# A nanobody at the surface of the protease Prp

The starting design is a nanobody that lays its CDR3 loop across a helix and a strand of its target, the ribosomal processing cysteine protease Prp from Ruminococcus.

Target sequence: MMIKVEFFGNEPVYGFHITGHSDINPEGPEILCAAVSSAAYMTANTVTDVIHLEPELKVADGDMMLKVKTEQEAIRCRDLFDGLKLHLSAIAQDYPKYLIITNSEV

Starting nanobody: AVQLQASGGGFVQPGGSLRLSCAASGFIFSLYTMGWFRQAPGKEREFVSYIRKFTGRTYYEDSVKGRFTISRDNSKNTVYLQMNSLRAEDTATYYCAASGVRIRSESNVAYWGQGTQVTVSS

Modelled complex:
Amino acid sequence: MMIKVEFFGNEPVYGFHITGHSDINPEGPEILCAAVSSAAYMTANTVTDVIHLEPELKVADGDMMLKVKTEQEAIRCRDLFDGLKLHLSAIAQDYPKYLIITNSEV
Amino acid sequence: AVQLQASGGGFVQPGGSLRLSCAASGFIFSLYTMGWFRQAPGKEREFVSYIRKFTGRTYYEDSVKGRFTISRDNSKNTVYLQMNSLRAEDTATYYCAASGVRIRSESNVAYWGQGTQVTVSS
Repeated sequence: MMIKVEFFGNEPVYGFHITGHSDINPEGPEILCAAVSSAAYMTANTVTDVIHLEPELKVADGDMMLKVKTEQEAIRCRDLFDGLKLHLSAIAQDYPKYLIITNSEV
Repeated sequence: AVQLQASGGGFVQPGGSLRLSCAASGFIFSLYTMGWFRQAPGKEREFVSYIRKFTGRTYYEDSVKGRFTISRDNSKNTVYLQMNSLRAEDTATYYCAASGVRIRSESNVAYWGQGTQVTVSS
């Protein structure tokens, strides 16, 4: 069981794709799924409701993808996406068996 | 586990009324935008209405404005759809939907209910 976080692009980051963050495992770290989910929702809601962008946004059970449409939009979200990456990377250092973080080209 | 239990569907004549309910569990209800979608046989599932988390602001598809009213009761973890002045074209399976993000389409919906059938026939 593994949570996978993929960040789109680098300098700037355009968005992310997270899977496995709603899996329930009674013998796994339930708190990890909650922590990742909370950070992802706060980030997405900040993009849509605070920054007021209209990103590509797809959500399903244990699958969430958000991607802003332009470089200008990514720059407006730079501190937010960098903060998410910093936060989740710190969690991944403590839970390397359960959380993996990758980057992909835009 | 997340559950959305929709009820209140049925058979009604044109011009009649129905009230749908959807009881939710397995998530913090007040942090979720709740909505209704519907699907007639052979058609794509379409947006009907949603009610935003926090503000309670409501949104309606144009064909139901003025006839349908969405509401929520956070103390009962329940969302409602009051449907008045029903027409034959309102016949569909009505699905309760929940999302922790804003809803623009069904691709923003995290959780779906099993649906409740509404049939409007003379």

Numbering runs sequentially along each chain, with no antibody scheme. Every structure and binding verdict here comes from prediction, not measurement.

At the target's helix, the binder's R52 forms a salt bridge with D49, while its K53 and the backbone of its G100 hydrogen-bond to N45. Binder V101 nestles against target Y41, L57 and V59. Binder R102 rests on target T48 and, like binder R104, pairs with target E54. Along the strand, binder S107 and N108 hydrogen-bond to the backbone of target V59 and L57, respectively, and just beyond it binder Y111 leans on target D61.

Each round mutates the best nanobody so far, called the reference.

## CDR3 along the target's strand

Q: Round 1. R104H/A110K: keep or toss, binding-wise?

A: Toss; predicted binding worsens. Histidine replaces an arginine paired with target E54, and lysine puts a long, charged chain where alanine only grazes target Y41, V59, A60 and D61. The variant cannot be placed reliably, and either mutation could be responsible.

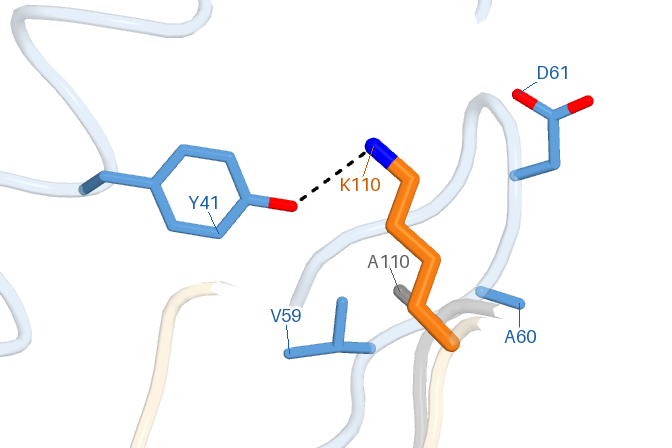
A110K beside target Y41, V59, A60 and D61, with the old side chain gray, the new one orange and target residues blue. In every panel, a dashed line is a polar contact in that particular model; the text follows the consensus of the predictions, so the two can differ.

Q: Round 2. How does Y32W/K53R/N108F compare with the reference?

A: It probably underperforms by a wide margin. Tryptophan enlarges a residue that brushes target Y41, arginine replaces the lysine bonded to target N45, and phenylalanine removes a polar side chain beside target L57. No convincing complex emerges, so crowding is only a guess.

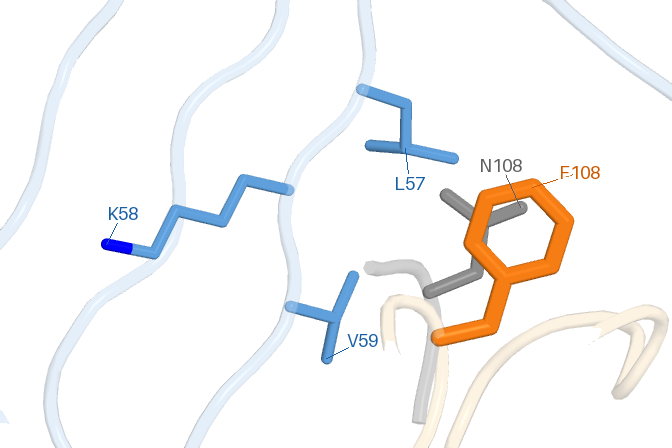
N108F beside target L57, K58 and V59.

Q: Round 3. Suppose R102S/R104K/S107E were introduced. What would happen to binding?

A: It would probably weaken sharply, with no dependable binding position. The arginines paired with target E54 are replaced, and glutamate arrives where serine's backbone meets target V59. Less positive charge near an acidic residue is a plausible cost, though no mutation is isolated.

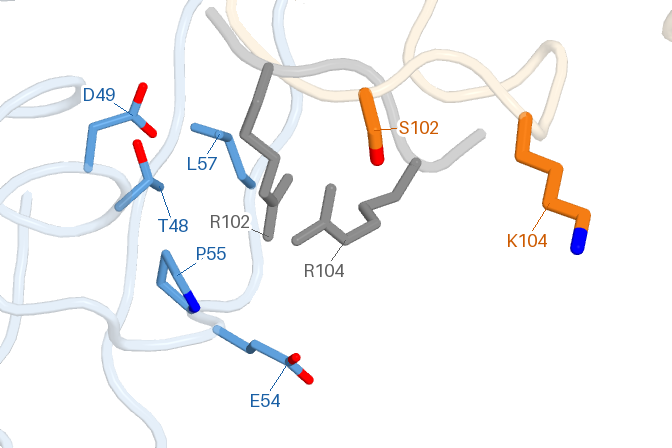
R102S/R104K near target T48, D49 and E54.

Q: Round 4. A110P: keep or toss?

A: Keep; predicted binding improves, and this becomes the reference. Where alanine only skims the surface, proline settles against target V59 and A60. Its compact, nonpolar ring suits those side chains, and its restricted backbone may also steady the loop.

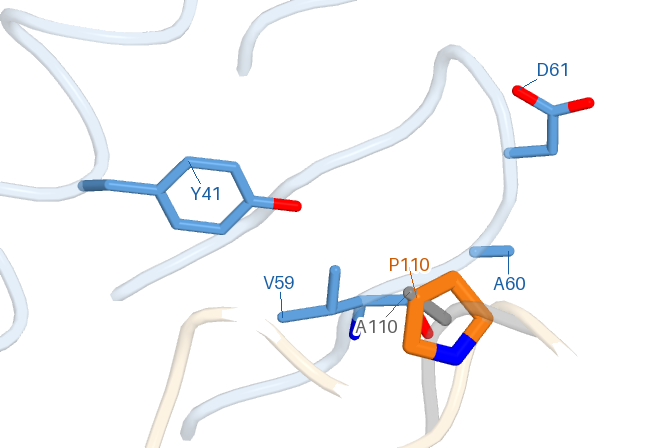
A110P beside target Y41, V59, A60 and D61.

Q: Round 5. How does N108E fare against the reference?

A: It probably underperforms. Glutamate lies against target L57 but loses asparagine's hydrogen bond to that backbone. Elsewhere, binder K53 loses its bond to target N45. Unlike an amide, a carboxylate cannot donate a hydrogen bond, and in this design the new packing apparently fails to cover the losses.

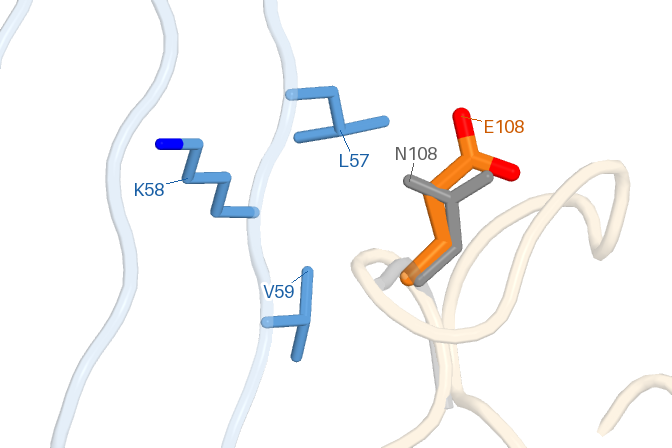
N108E beside target L57, K58 and V59.

Q: Round 6. If G100K/R104L/S107T were introduced, what would binding do?

A: It would probably weaken greatly. Lysine replaces the flexible glycine whose backbone bonds to target N45, leucine cannot form a salt bridge with target E54, and threonine adds a branch beside target V59. Without a trustworthy complex, the cause stays open.

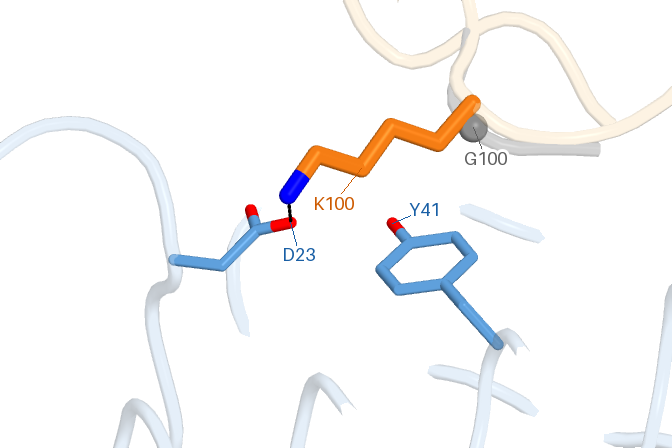
G100K near target D23 and Y41.

Q: Round 7. P110M/Y111F: keep or toss, binding-wise?

A: Toss; modelled binding worsens. Methionine still touches target V59 but trades A60 for Y41, while phenylalanine rests on target D61 as tyrosine does. Since packing persists, the cost may lie in losing proline's rigidity, tyrosine's hydroxyl, or both.

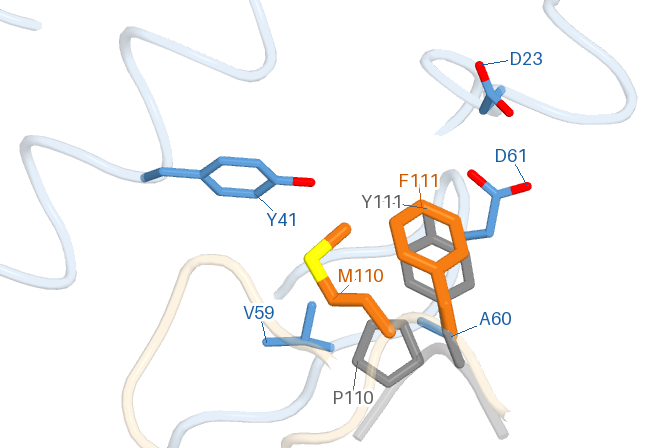
P110M/Y111F near target Y41, V59, A60 and D61.

## The target's helix and its surroundings

Q: Round 8. How does K53A/G100R compare with the reference?

A: It probably outperforms it by far, and both mutations join P110 in the new reference. Alanine gives up lysine's bond to target N45. Arginine preserves glycine's backbone bond to N45, lies against target Y41 and forms a salt bridge with target D23. Binder R52 now bonds to N45 as well, and binder Y111 reaches target I24. Arginine's long stem and charged tip seem well suited to an aromatic ring near an acid, although the two mutations must share the credit.

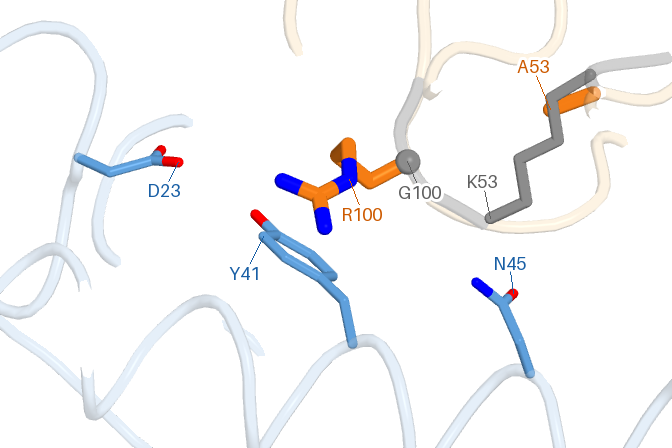
K53A/G100R near target D23, Y41 and N45.

Q: Round 9. Suppose the binder carried R52D/V101N/S107Y. What would happen to binding?

A: It would probably fall steeply, and no reliable arrangement is found. Aspartate puts a negative charge where arginine pairs with target D49, asparagine brings a polar group to target Y41, L57 and V59, and tyrosine adds bulk at the strand. Repulsion, poorer nonpolar packing and crowding could all contribute.

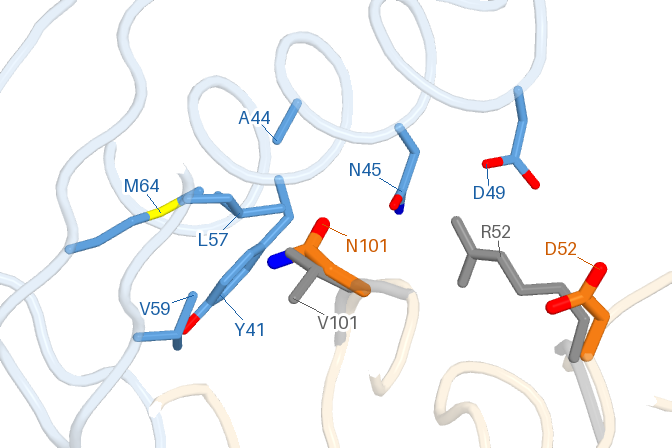
R52D/V101N, laid onto the earlier design's pose, near target Y41, N45, D49, L57 and V59.

Q: Round 10. R100M/P110A: keep or toss?

A: Toss; predicted binding is far worse, and the binder's placement becomes uncertain. Methionine is long but lacks the charge to pair with target D23. Alanine removes the proline against target V59 and A60, reversing round 4, so that mutation likely explains some of the loss.

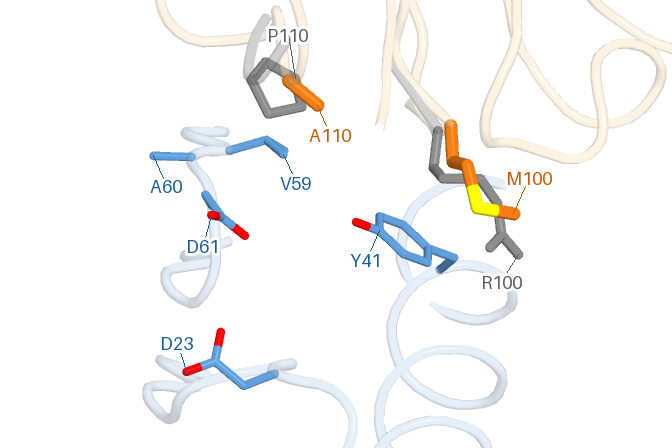
R100M/P110A near target D23, Y41, V59 and A60.

Q: Round 11. How does R52K/R100Q/V101G stand against the reference?

A: It probably falls far short, with no credible complex to inspect. Lysine keeps the charge facing target D49 but has less hydrogen-bonding reach, glutamine drops the charge facing target D23, and glycine deletes the side chain against target Y41, L57 and V59. Their separate costs are unknown.

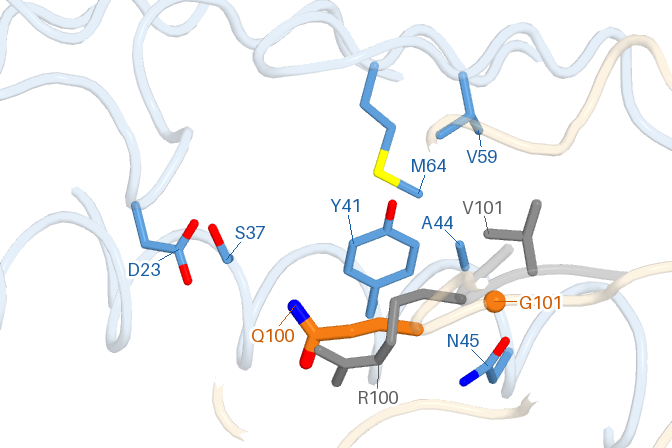
R100Q/V101G near target D23, Y41, N45 and V59.

## Around target L57 and V59

Q: Round 12. Suppose N108W were introduced. What would happen to binding?

A: It would probably weaken a great deal. Yet tryptophan retains a hydrogen bond to the backbone of target L57 and adds packing against that residue. The contacts do not explain the result, a reminder that touching more of the target need not make a design better.

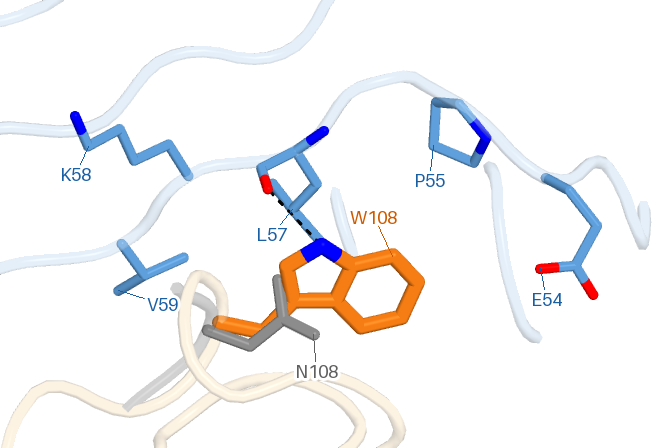
N108W near target P55, L57, K58 and V59.

Q: Round 13. V101I/S107G/N108G: keep or toss, binding-wise?

A: Toss; computed binding worsens greatly. Isoleucine preserves valine's contacts with target Y41, L57 and V59. The glycines, however, only graze V59, and the hydrogen bonds from these positions to the strand disappear. A floppier loop may be the cause, although isoleucine's extra bulk cannot be excluded.

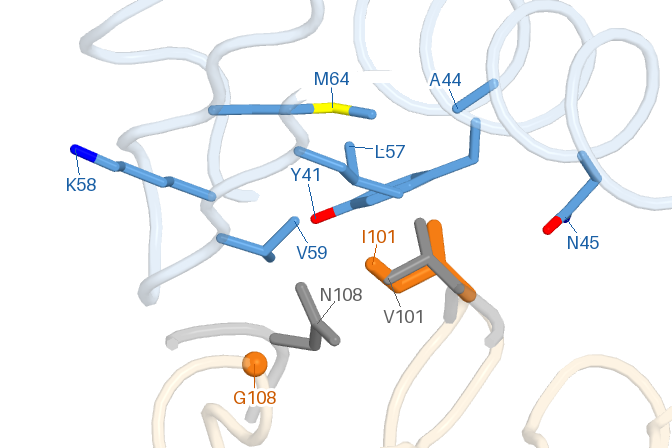
V101I/N108G near target Y41, L57, K58 and V59.

Q: Round 14. How does T33N/I103L/N108E compare with the reference?

A: It probably outperforms it, and all three mutations carry forward. Binder positions 33 and 103 make no lasting target contact before or after, and glutamate again swaps the bond to target L57 for packing. This time binder S107 picks up a bond to that backbone, binder R102 bonds to the backbone of target P55, and binder Y32 meets target I24, while binder V101 leaves target Y41.

N108E alone fares worse in round 5. Its companions here may reshape the loops, or the intervening K53A/G100R may change its effect, so no single mutation earns the credit.

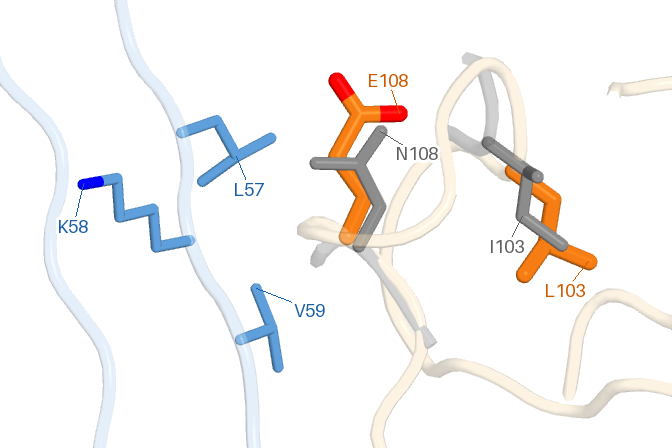
I103L/N108E with target L57, K58 and V59.

## From target I24 across to E54

Q: Round 15. If R100F/S107W were introduced, what would binding do?

A: It would probably weaken sharply. Phenylalanine keeps the packing on target Y41 and the backbone bond to target N45. Tryptophan keeps the backbone pairing with target V59 but loses serine's bond to target L57, and binder Y32 parts from target I24. Losing arginine's charge or serine's small hydroxyl side chain may matter even when the backbone bonds survive.

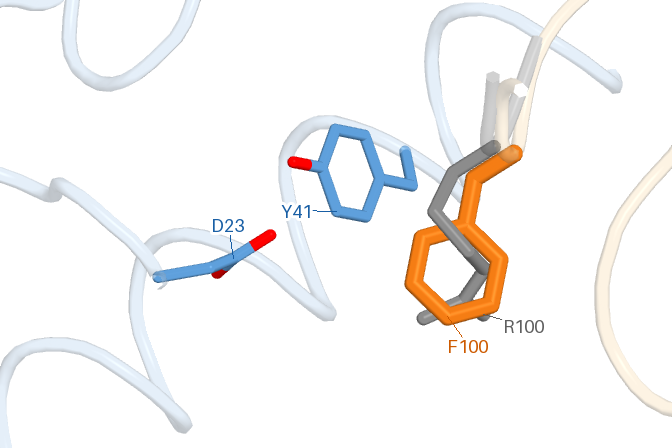
R100F near target D23 and Y41.

Q: Round 16. F27I/R102L/Y111R: keep or toss?

A: Toss; expected binding is much worse, with no clear placement. The aromatic rings of binder F27 and Y111, both resting on target I24, are gone, and with the tyrosine goes a hydrogen-bond partner for target D61. Leucine cannot reproduce arginine's polar links to target E54 and P55. Any of these losses could count.

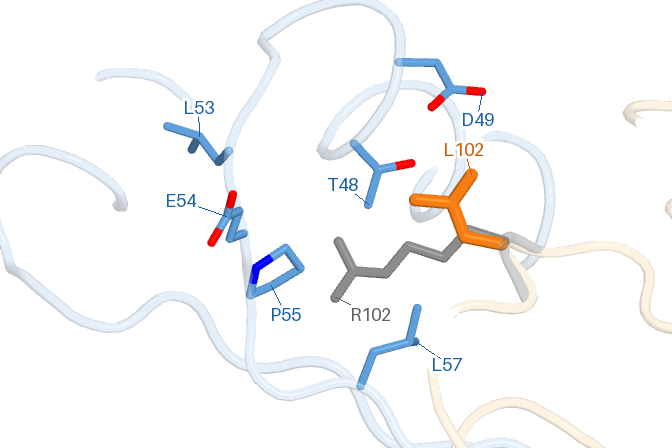
R102L near target T48, E54 and P55.

Q: Round 17. How does R100W/S107N/E108Y fare against the reference?

A: It probably underperforms badly. Bulky rings replace flexible chains beside target Y41 and L57, and asparagine replaces the serine bonded to the target's strand. The larger residues may not fit, but the modelled complex is too uncertain to show it.

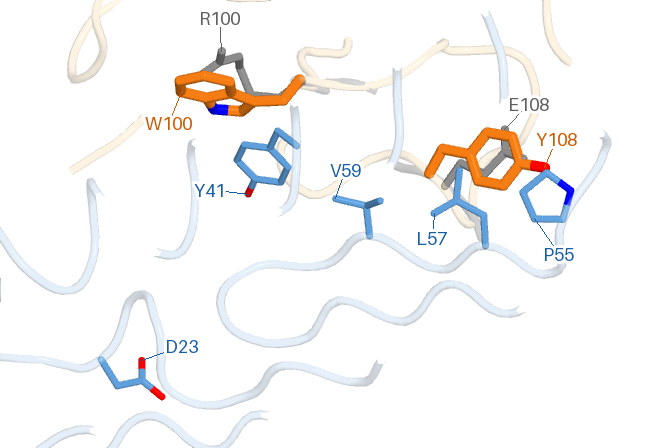
R100W/E108Y near target D23, Y41, L57 and V59.

Q: Round 18. Suppose R102D were introduced. What would happen to binding?

A: It would probably weaken severely, leaving no reliable fit. Arginine lies along target T48, pairs with E54 and bonds to the P55 backbone. Aspartate is much shorter and shares E54's charge, so lost reach and repulsion are likely explanations. Here the loss traces to one position, in line with the poor showing of designs carrying serine or leucine there.

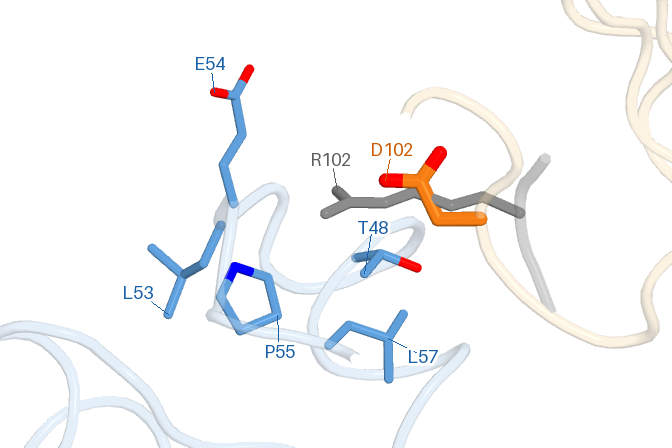
R102D near target T48, L53, E54 and P55.

## What Prp wants from a binder

The best design overall comes from round 14. It carries T33N/K53A/G100R/I103L/N108E/A110P and is predicted to bind far better than the start, through a confidently modelled interface.

Final nanobody: AVQLQASGGGFVQPGGSLRLSCAASGFIFSLYNMGWFRQAPGKEREFVSYIRAFTGRTYYEDSVKGRFTISRDNSKNTVYLQMNSLRAEDTATYYCAASRVRLRSESEVPYWGQGTQVTVSS

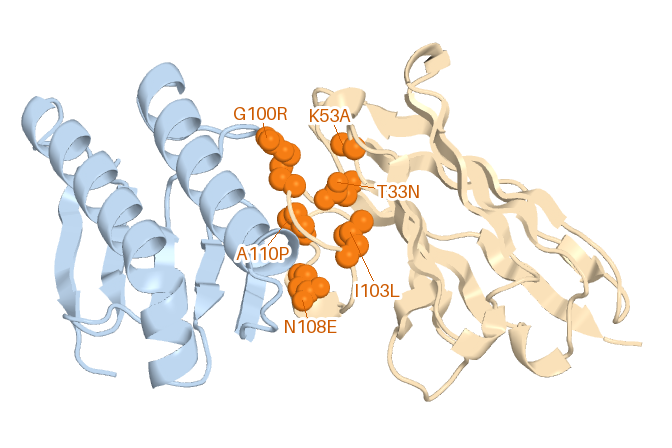
The whole final complex, with the target pale blue, the binder pale orange and side chains that differ from the start as orange spheres.

The predictions favor long, positive side chains around the target's helix: binder R52 at target N45 and D49, binder R102 at target T48, E54 and P55, and binder R100 at target Y41 and N45. R100's salt bridge with target D23 is not among the final contacts, and of these arginines only R102 is tested alone.

Along the strand, they favor compact binder residues: nonpolar V101 against target L57 and V59, S107 hydrogen-bonded to the target's backbone, and P110 against target V59 and A60. Binder position 108 depends on context, with asparagine preferred in an earlier design and glutamate present in the best. Around target I24, the favored design gathers its nonpolar V2 and aromatic F27, Y32 and Y111, the last also bonding to target D61.

The predictions argue most directly against aspartate at binder position 102 and tryptophan at 108. Combined mutations also suggest avoiding an acid at 52, uncharged replacements for R100, a polar or missing side chain at 101, and either glycine or larger residues at 107.